# Designing a minibinder against an Lrp/AsnC family regulator

A phenylalanine on one of the target's helices is the landmark of this site, with glutamates nearby on one side and a β-strand on the other. The target is an Lrp/AsnC family transcriptional regulator from Wohlfahrtiimonas, possibly just one domain of it. All structures and outcomes here are predictions, with no affinity measurements behind them.

Target sequence: MVLDSFDKKILQLLQRDNKISQRELAEQVNLSPSAVNRRIAALEADGYIKGNIAIIDNKKLGKPITLIVEVRIKNKHTVAMDHHKSIFLSTPAIQQVYLVTGDFDFLLIMTVADMSEYEQLSERLLFNDENIHGFKTMVTLQNIKQSFDINIE

Starting binder: DIYEEYEQILRYFINLADRQAKENPENKEIAEAAKEAFKEAIEEFKELEEDGKISDEDLELEFMEVMNTHTYLLEYKR

Predicted structure:
Amino acid sequence: MVLDSFDKKILQLLQRDNKISQRELAEQVNLSPSAVNRRIAALEADGYIKGNIAIIDNKKLGKPITLIVEVRIKNKHTVAMDHHKSIFLSTPAIQQVYLVTGDFDFLLIMTVADMSEYEQLSERLLFNDENIHGFKTMVTLQNIKQSFDINIE
Amino acid sequence: DIYEEYEQILRYFINLADRQAKENPENKEIAEAAKEAFKEAIEEFKELEEDGKISDEDLELEFMEVMNTHTYLLEYKR
Repeated sequence: MVLDSFDKKILQLLQRDNKISQRELAEQVNLSPSAVNRRIAALEADGYIKGNIAIIDNKKLGKPITLIVEVRIKNKHTVAMDHHKSIFLSTPAIQQVYLVTGDFDFLLIMTVADMSEYEQLSERLLFNDENIHGFKTMVTLQNIKQSFDINIE
Repeated sequence: DIYEEYEQILRYFINLADRQAKENPENKEIAEAAKEAFKEAIEEFKELEEDGKISDEDLELEFMEVMNTHTYLLEYKR
């Protein structure tokens, strides 16, 4: 599938407001509602649109603390790496996991209710795992920008 | 409340400093110094809360300075 200017404008509008009605979307892109529906279905089928989610205020849900954790591991062979990936993927408080280049191996973004929750998680996931060489905990002070938006020109 | 959030963060790092000092003797002096600095910060923030004149923005800057001065405690090494 090759994106044209109509597809790109549809994606731009959906990123800004996924609740936009089909009629309003069609009006803004100058297509019929049925043409917009076919294009959205194609964008979903081809994987340009990966999902639709609500963005929830973590503070109002009693999870006000966001942490960034750098993790260094000792054994980096495939089996050990898959083990760490599996554990991090299955931990609900860990919102994002990145395998990175540089001086550490994993970057975790975590949201917790309090530091007692983090202490319990870090004990289980990090301190009690002998393959963890070390970790660094950064406490976020402000959430200035969190976006999954892609710049579409 | 923001004072409660900062206090629990400081107490977590006090506990981490205790653990570092016990598990890594070569880090003991640095860990004890940072632990004492965080304890002093908790008392200082309690006084600022009682005074009630500092803005949340200025309090955040004070917290950031305390944390950044003791960067070695932000990291646990085995």

The 78-residue binder lays helix 1 across target Met115, Tyr118, Glu119 and the landmark Phe127. Helix 3 meets target Leu141, and the tail pairs with the strand running from target His133 to Thr137.

Each step makes substitutions in the binder and is compared with the baseline, the best design so far. Substitutions made together share one outcome, so explanations are inferences.

## Helix 1 and the tail

Step 1. What happens with p.Arg19Met + p.Phe63Val + p.Glu75Lys?

Result: Computed binding goes down sharply, and the binder cannot be placed reliably. In the baseline, Arg19 forms a salt bridge with target Glu123, Phe63 rests on target Leu141, and Glu75 lies against target Lys136. Losing the bridge, shrinking a hydrophobic contact and putting lysine beside lysine could each contribute.

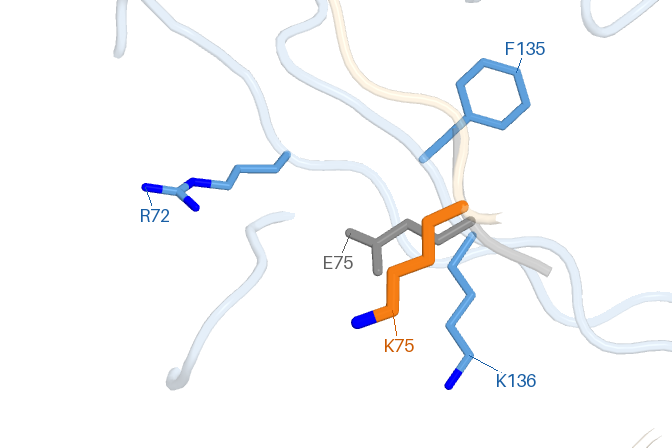
The p.Glu75Lys substitution near target Arg72, Phe135 and Lys136, with the old side chain gray, the new one orange and target residues blue. Dashes in these pictures mark polar contacts in a single prediction; some don't hold up in repeat predictions, and the text doesn't count them.

Step 2. How does p.Tyr12Arg + p.Glu60His + p.Arg78Ala fare?

Result: The set is predicted to be very harmful, leaving no trustworthy docked structure. Binder Tyr12 normally nestles against target Met115, Tyr118 and Glu119, a setting that may suit a ring better than arginine. Glu60 hydrogen-bonds to target Gln142, and Arg78 to the target backbone at Phe127 and Ile132. Alanine has no side-chain donors for such bonds.

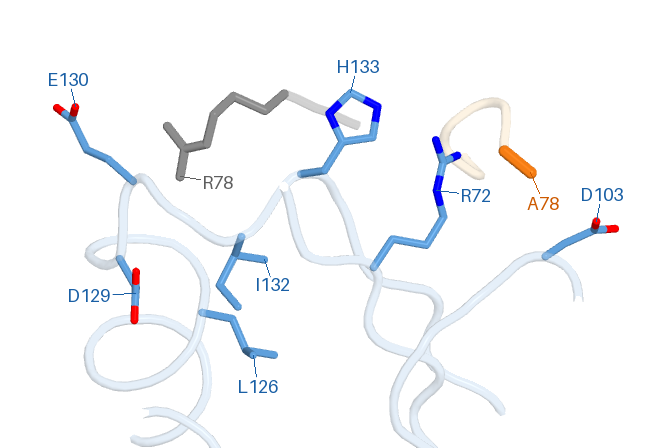
The p.Arg78Ala variant laid onto the earlier design's pose, near target Leu126, Asp129, Ile132 and His133.

Step 3. What about p.Tyr12His + p.Arg19Val, both in helix 1?

Result: This is expected to be a much weaker binder, again with an uncertain position on the target. Histidine offers target Met115 and Tyr118 a smaller, more polar ring, while valine cannot form the salt bridge to target Glu123. Either change might be responsible.

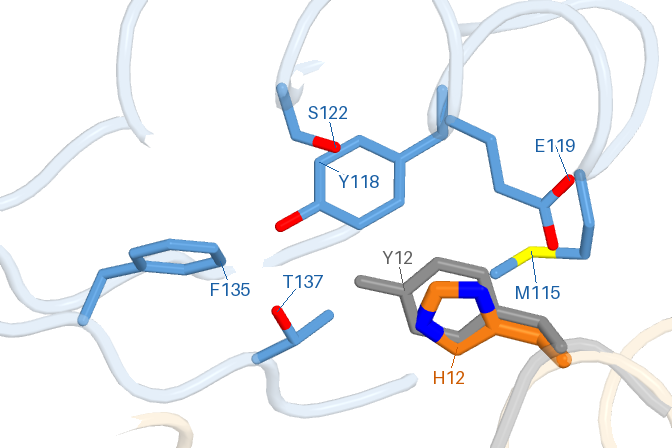
The p.Tyr12His substitution among target Met115, Tyr118, Glu119 and Phe135.

Step 4. Where does p.Glu5Ile + p.Asn15Lys + p.Ser55Thr lead?

Result: Computed binding goes up, and the variant becomes the baseline. Binder Glu5 only grazed target Pro64, whereas isoleucine settles against target Pro64 and Ile65, matching one nonpolar surface to another. Lys15 turns a marginal contact with target Glu119 into a salt bridge. These are the likely contributors, since loop position 55 stays clear of the target.

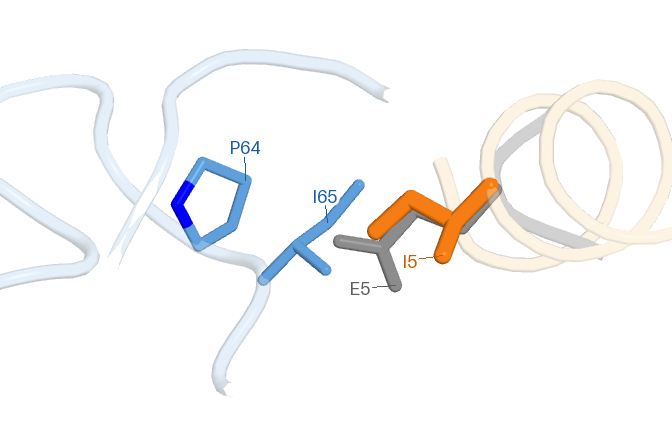
The p.Glu5Ile substitution beside target Pro64 and Ile65.

Step 5. What is the effect of p.Arg19Tyr + p.Phe63Asp + p.Arg78Val?

Result: It is predicted to be severely harmful, and no dependable complex emerges. Tyrosine removes the charge facing target Glu123, and aspartate puts a charge where a ring met target Leu141. Valine probably cannot replace Arg78, which in this baseline hydrogen-bonds to the backbone of target Leu126, Phe127, Asp129 and Ile132.

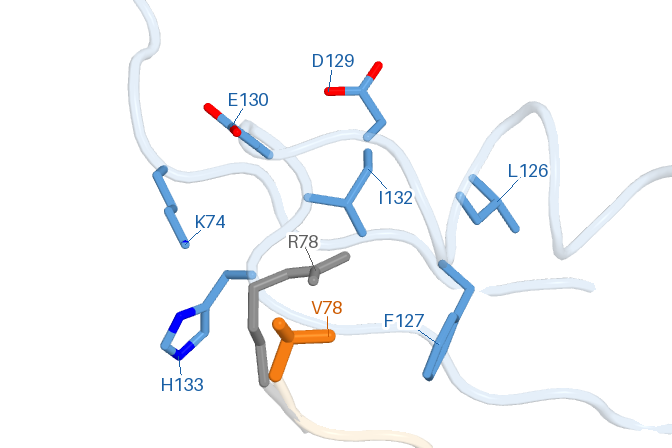
The p.Arg78Val substitution near target Leu126, Phe127, Asp129 and Ile132.

## The Met115 patch and the neighboring strands

Step 6. How does the binder respond to p.Gln8Phe + p.Leu74Ile?

Result: Computed binding falls steeply. Binder Gln8 lay against target Asp114 and Met115 and hydrogen-bonded to the Met115 backbone. Phenylalanine cannot make that bond and hardly reaches Met115, and binder Ile5 also loses target Pro64 and Ile65. Ile74 keeps leucine's contact with target Lys136 and its backbone pairing with Thr137, so position 8 is the likelier cause.

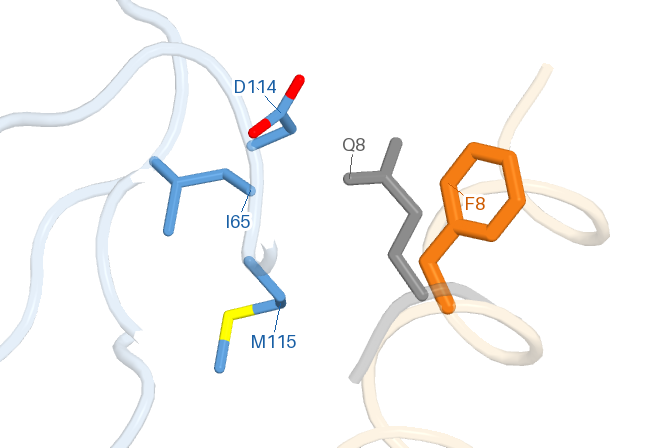
The p.Gln8Phe substitution near target Ile65, Asp114 and Met115.

Step 7. What follows from p.Ile9Val + p.Tyr12Phe + p.Met64Lys?

Result: The combination is predicted to be helpful and is carried forward. Each position keeps its target partners: Met115 and Val139 for Val9; Met115, Tyr118 and Glu119 for Phe12; and Leu141 for Lys64. The contacts therefore do not explain the gain. One possibility is that dropping the tyrosine hydroxyl suits a largely nonpolar patch, which would also fit the poor showing of the arginine and histidine variants.

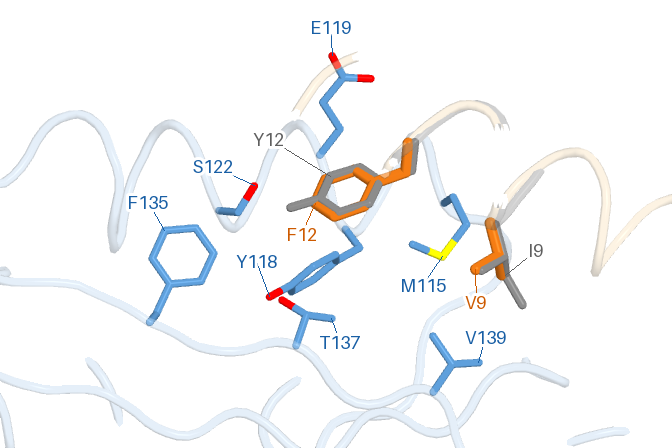
The p.Tyr12Phe and p.Ile9Val substitutions near target Met115, Tyr118, Glu119 and Val139.

Step 8. What does p.Phe13Tyr + p.Phe63Ser + p.Lys64Glu do?

Result: A far weaker binder is expected, with no credible placement on the target. Binder Phe13 sits against target Thr137, where an added hydroxyl may lack room or a partner. Phe63 and Lys64 both cover target Leu141, and serine and glutamate offer it less nonpolar surface.

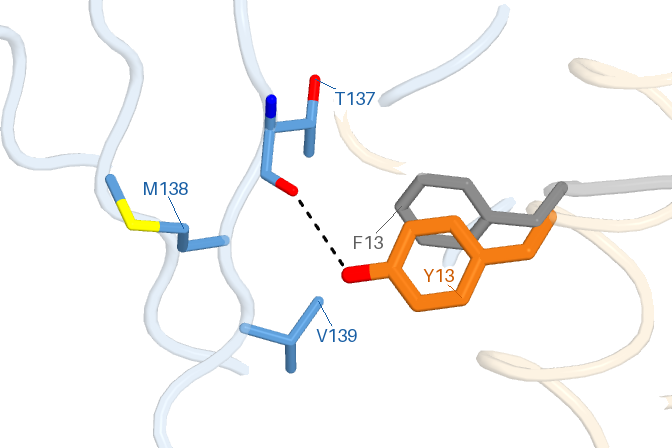
The p.Phe13Tyr substitution beside target Thr137, Met138 and Val139.

Step 9. How does p.Asp18Glu + p.Lys77Arg compare?

Result: The pair is predicted to be harmless but no help, so the baseline stays. Neither residue at position 18 engages the target. In the tail, Lys77 only brushed target His133 and Gly134, and arginine brings its positive charge near target Arg72 at no evident cost.

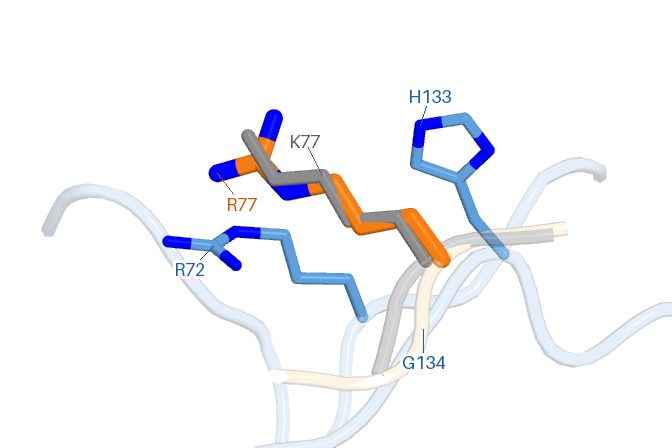
The p.Lys77Arg substitution near target Arg72, His133 and Gly134.

## Around Leu141 and Phe127

Step 10. What comes of p.Tyr6Gln + p.Lys15Phe + p.Phe63Leu?

Result: Computed binding goes down. Phe15 lies against target Glu119 and Phe127 but gives up the salt bridge to Glu119. Gln6 loses tyrosine's faint contact with target Leu141, which Leu63 still reaches. Elsewhere, binder Phe12 gains target Thr137, while Glu60 no longer nestles against target Leu141 and Gln142. The new contacts apparently do not repay the losses.

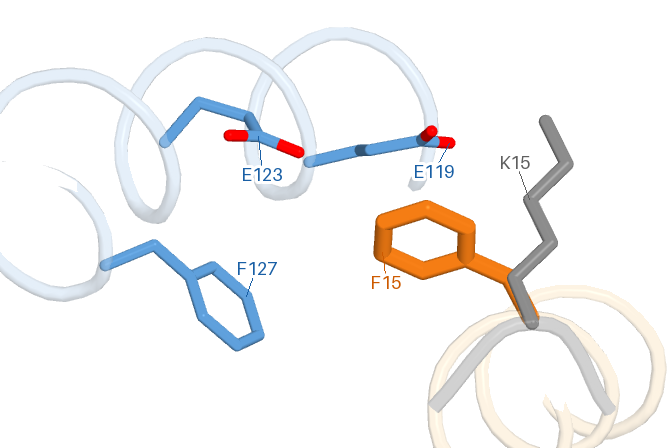
The p.Lys15Phe substitution near target Glu119, Glu123 and Phe127.

Step 11. How does p.Glu60Arg + p.Asn68Asp + p.Tyr76Phe turn out?

Result: This is expected to be a stronger binder, and it takes over as the baseline. Arg60 still lies along target Leu141 and Gln142, but trades glutamate's hydrogen bond to Gln142 for one to the Leu141 backbone. Phe76 keeps tyrosine's contacts with target Phe127 and Phe135, including backbone pairing with the latter, and may suit those nonpolar rings better. Position 68 makes no lasting contact.

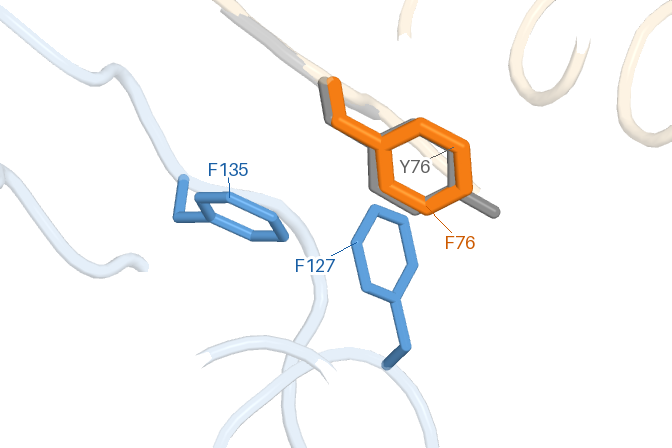
The p.Tyr76Phe substitution beside target Phe127 and Phe135.

Step 12. What about p.Asn24His + p.Phe38Leu, in a loop and helix 2?

Result: Computed binding is essentially unchanged, and the pair is not kept. Neither position engages the target before or after. Binder Arg60 loses its hydrogen bond to the target Leu141 backbone, suggesting that this bond alone is not decisive.

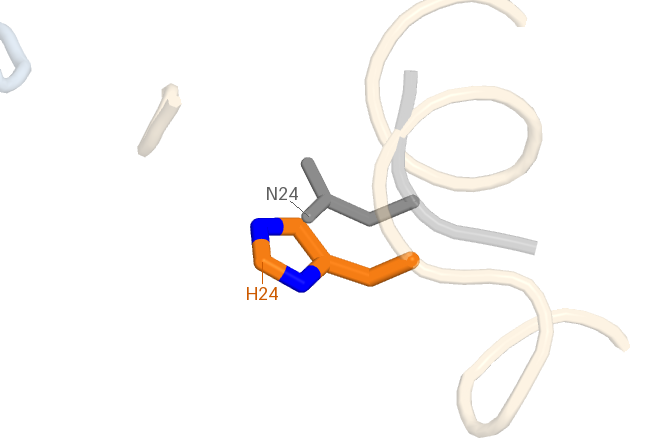
The p.Asn24His substitution, with no target residue close enough to be drawn.

Step 13. What happens with p.Leu16Lys + p.Arg19Glu + p.Leu74Ala?

Result: These substitutions are predicted to be harmful. Lys16 exchanges leucine's contact with target Phe127 for salt bridges to target Glu119 and Glu123, but Glu19 puts a negative charge beside those same acids and loses arginine's bridge. Ala74 retains backbone pairing with target Thr137 while losing contact with Lys136. Repulsion and lost surface plausibly outweigh the new bridges and the added contacts from binder Lys15 and Arg78.

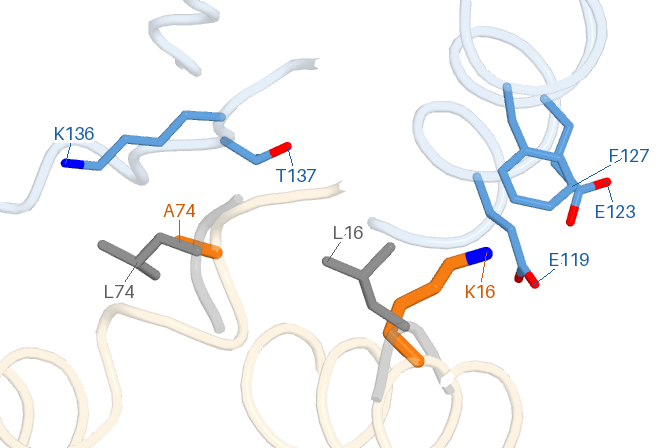
The p.Leu74Ala and p.Leu16Lys substitutions near target Glu119, Glu123, Phe127, Lys136 and Thr137.

Step 14. Where does p.Gln8Ser + p.Glu75Arg + p.Arg78Leu leave the design?

Result: Computed binding drops a long way. Ser8 still touches target Met115 but loses the hydrogen bond to its backbone. Glu75, which in this baseline bridges to target Arg72, becomes a positive charge beside target Lys136. Leu78 abandons arginine's backbone hydrogen bonds and lies against target Arg72, Gly134, Phe135 and Lys136 instead, suggesting a displaced tail.

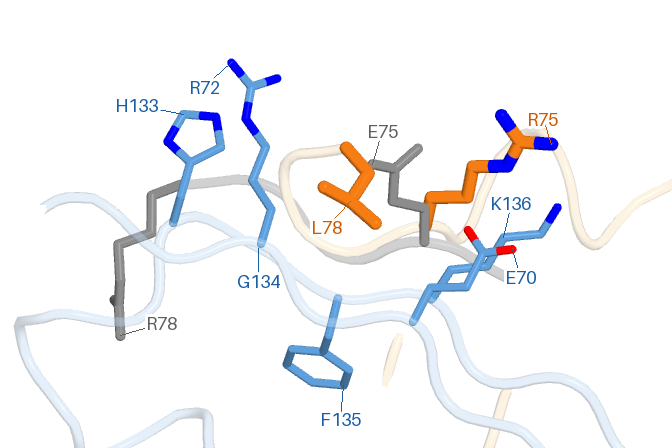
The p.Arg78Leu and p.Glu75Arg substitutions near target Arg72, Gly134, Phe135 and Lys136, with the old binder laid onto the new pose.

Step 15. What is the effect of p.Tyr6Asp + p.Arg60Lys?

Result: The variant is expected to be a weaker binder. Tyr6 rests on target Leu141 in this baseline, and aspartate loses that contact. Lys60 still touches Leu141 but hydrogen-bonds to target Gln142 in place of the Leu141 backbone. Reduced coverage of this leucine may explain the decline.

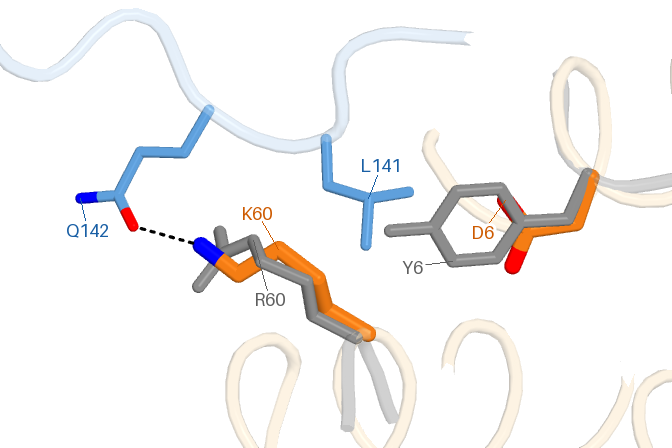
The p.Arg60Lys and p.Tyr6Asp substitutions near target Leu141 and Gln142.

## The binder's periphery and the strand edge

Step 16. How does p.Ala17Leu + p.Glu26Lys fare?

Result: The pair is predicted to be helpful and joins the baseline. Neither position engages the target, before or after. Binder Thr71 gains a hydrogen bond to target Lys136, while binder Gln8, Leu16 and Leu74 lose contact with target Asp114, Phe127 and Lys136, respectively. These shifts give no clear explanation, and the benefit may come from within the binder's own fold.

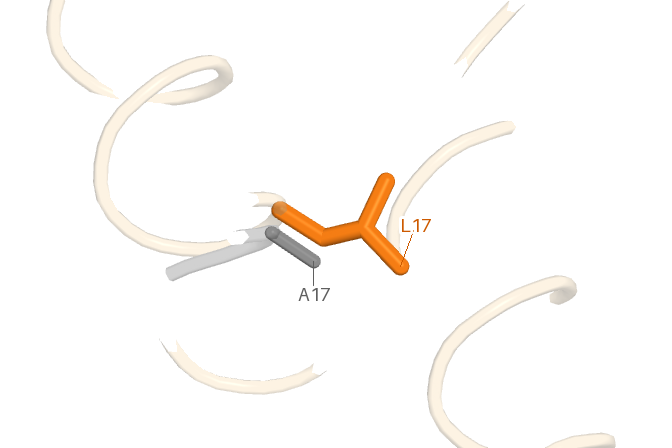
The p.Ala17Leu substitution, with no target residue near enough to be shown.

Step 17. What follows from p.Phe63Tyr + p.Phe76Met + p.Arg78Lys?

Result: Computed binding goes down markedly, although most contacts survive. Tyr63 still meets target Leu141, and Met76 still meets target Phe127 and Phe135. Lys78 keeps hydrogen bonds to the backbone of target Leu126, Phe127 and Asp129, but loses the one to Ile132 and the contact with Glu130. The contacts hardly account for so large a fall; the shapes of the original rings and arginine may matter.

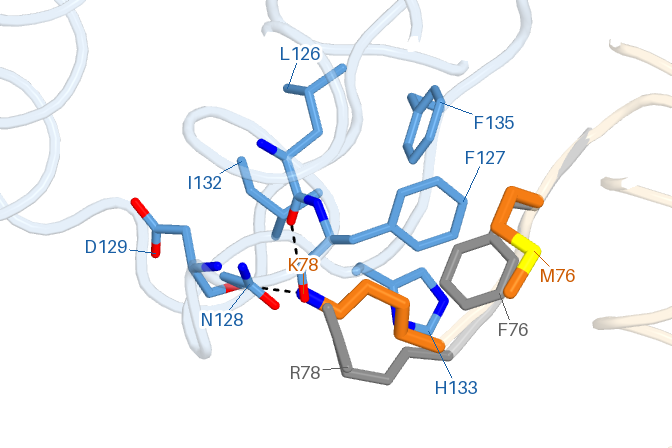
The p.Arg78Lys and p.Phe76Met substitutions near target Leu126, Phe127, Asp129, Ile132 and Phe135.

Step 18. What does p.Ile5Ala + p.Lys64Val + p.Lys77Met do?

Result: It is predicted to be strongly harmful. Ala5 no longer reaches target Pro64 and Ile65, and Val64 only skims target Leu141. Binder Tyr6, Arg60 and Thr71 also lose interactions with target Leu141, Gln142 and Lys136, respectively. Met77 removes a positive charge near target Arg72 and touches target His133, but this apparently cannot offset the lost contacts.

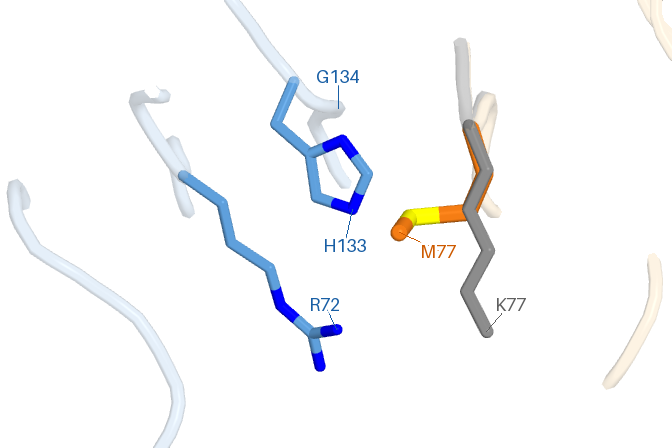
The p.Lys77Met substitution near target Arg72, His133 and Gly134.

Step 19. How does p.Arg19Lys + p.Arg60Lys + p.Phe76Leu compare?

Result: A weaker binder is expected. Lys19 preserves the salt bridge to target Glu123 and the contact with Phe127, and Leu76 keeps phenylalanine's partners. Lys60 again swaps the bond to the target Leu141 backbone for one to Gln142. Binder Arg78 loses its hydrogen bonds to target Leu126 and Asp129, perhaps because the smaller residue at 76 seats the tail differently.

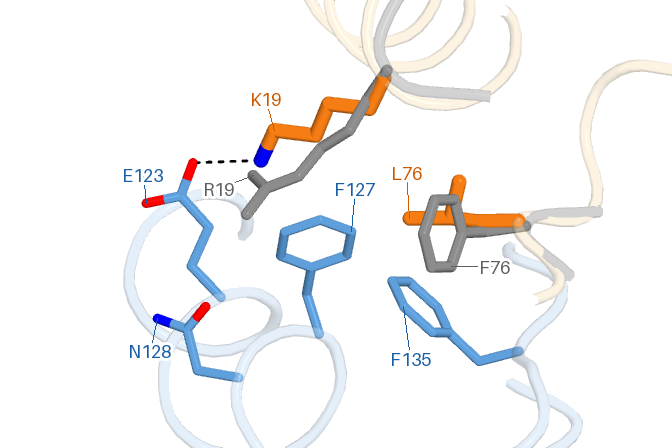
The p.Phe76Leu and p.Arg19Lys substitutions near target Glu123, Phe127, Asn128 and Phe135.

## The whole interface

The best design is the baseline from step 16, which carries the substitutions of steps 4, 7, 11 and 16. It is expected to be a much stronger binder than the start, and its interface is modelled with confidence.

Final binder: DIYEIYEQVLRFFIKLLDRQAKENPKNKEIAEAAKEAFKEAIEEFKELEEDGKITDEDLRLEFKEVMDTHTYLLEFKR

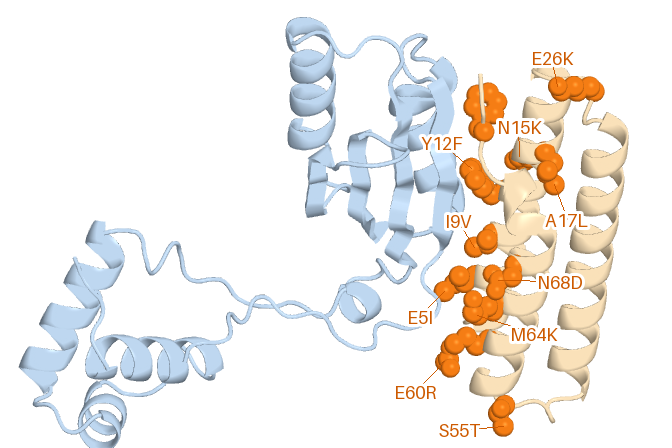
The final complex, with the target pale blue, the binder pale orange and side chains that differ from the start as orange spheres.

## What this target wants

Along helix 1, the predictions favor nonpolar side chains: Ile5 against target Pro64 and Ile65, Val9 against Met115 and Val139, Phe12 against Met115 and Tyr118, and Phe13 against Thr137. Binder Gln8 adds a hydrogen bond to the target backbone. Target Glu119 and Glu123 call for positive partners, supplied by Lys15 and Arg19.

Around target Leu141, the predictions favor large or long side chains: Tyr6, Arg60, Phe63 and Lys64. In the tail, they favor backbone pairing with the target strand, acidic Glu75 near target Arg72 and Lys136, and aromatic Phe76 against target Phe127 and Phe135. Terminal Arg78 hydrogen-bonds to the target backbone between Leu126 and Ile132.

Every variant replacing Arg19, Phe63 or Arg78 is predicted to bind less well, though always in company with other substitutions. The predictions also argue against a charged or strongly polar side chain at 12, an acid at 19, a positive charge at 75, loss of glutamine at 8, and smaller side chains at 5, 6 or 76.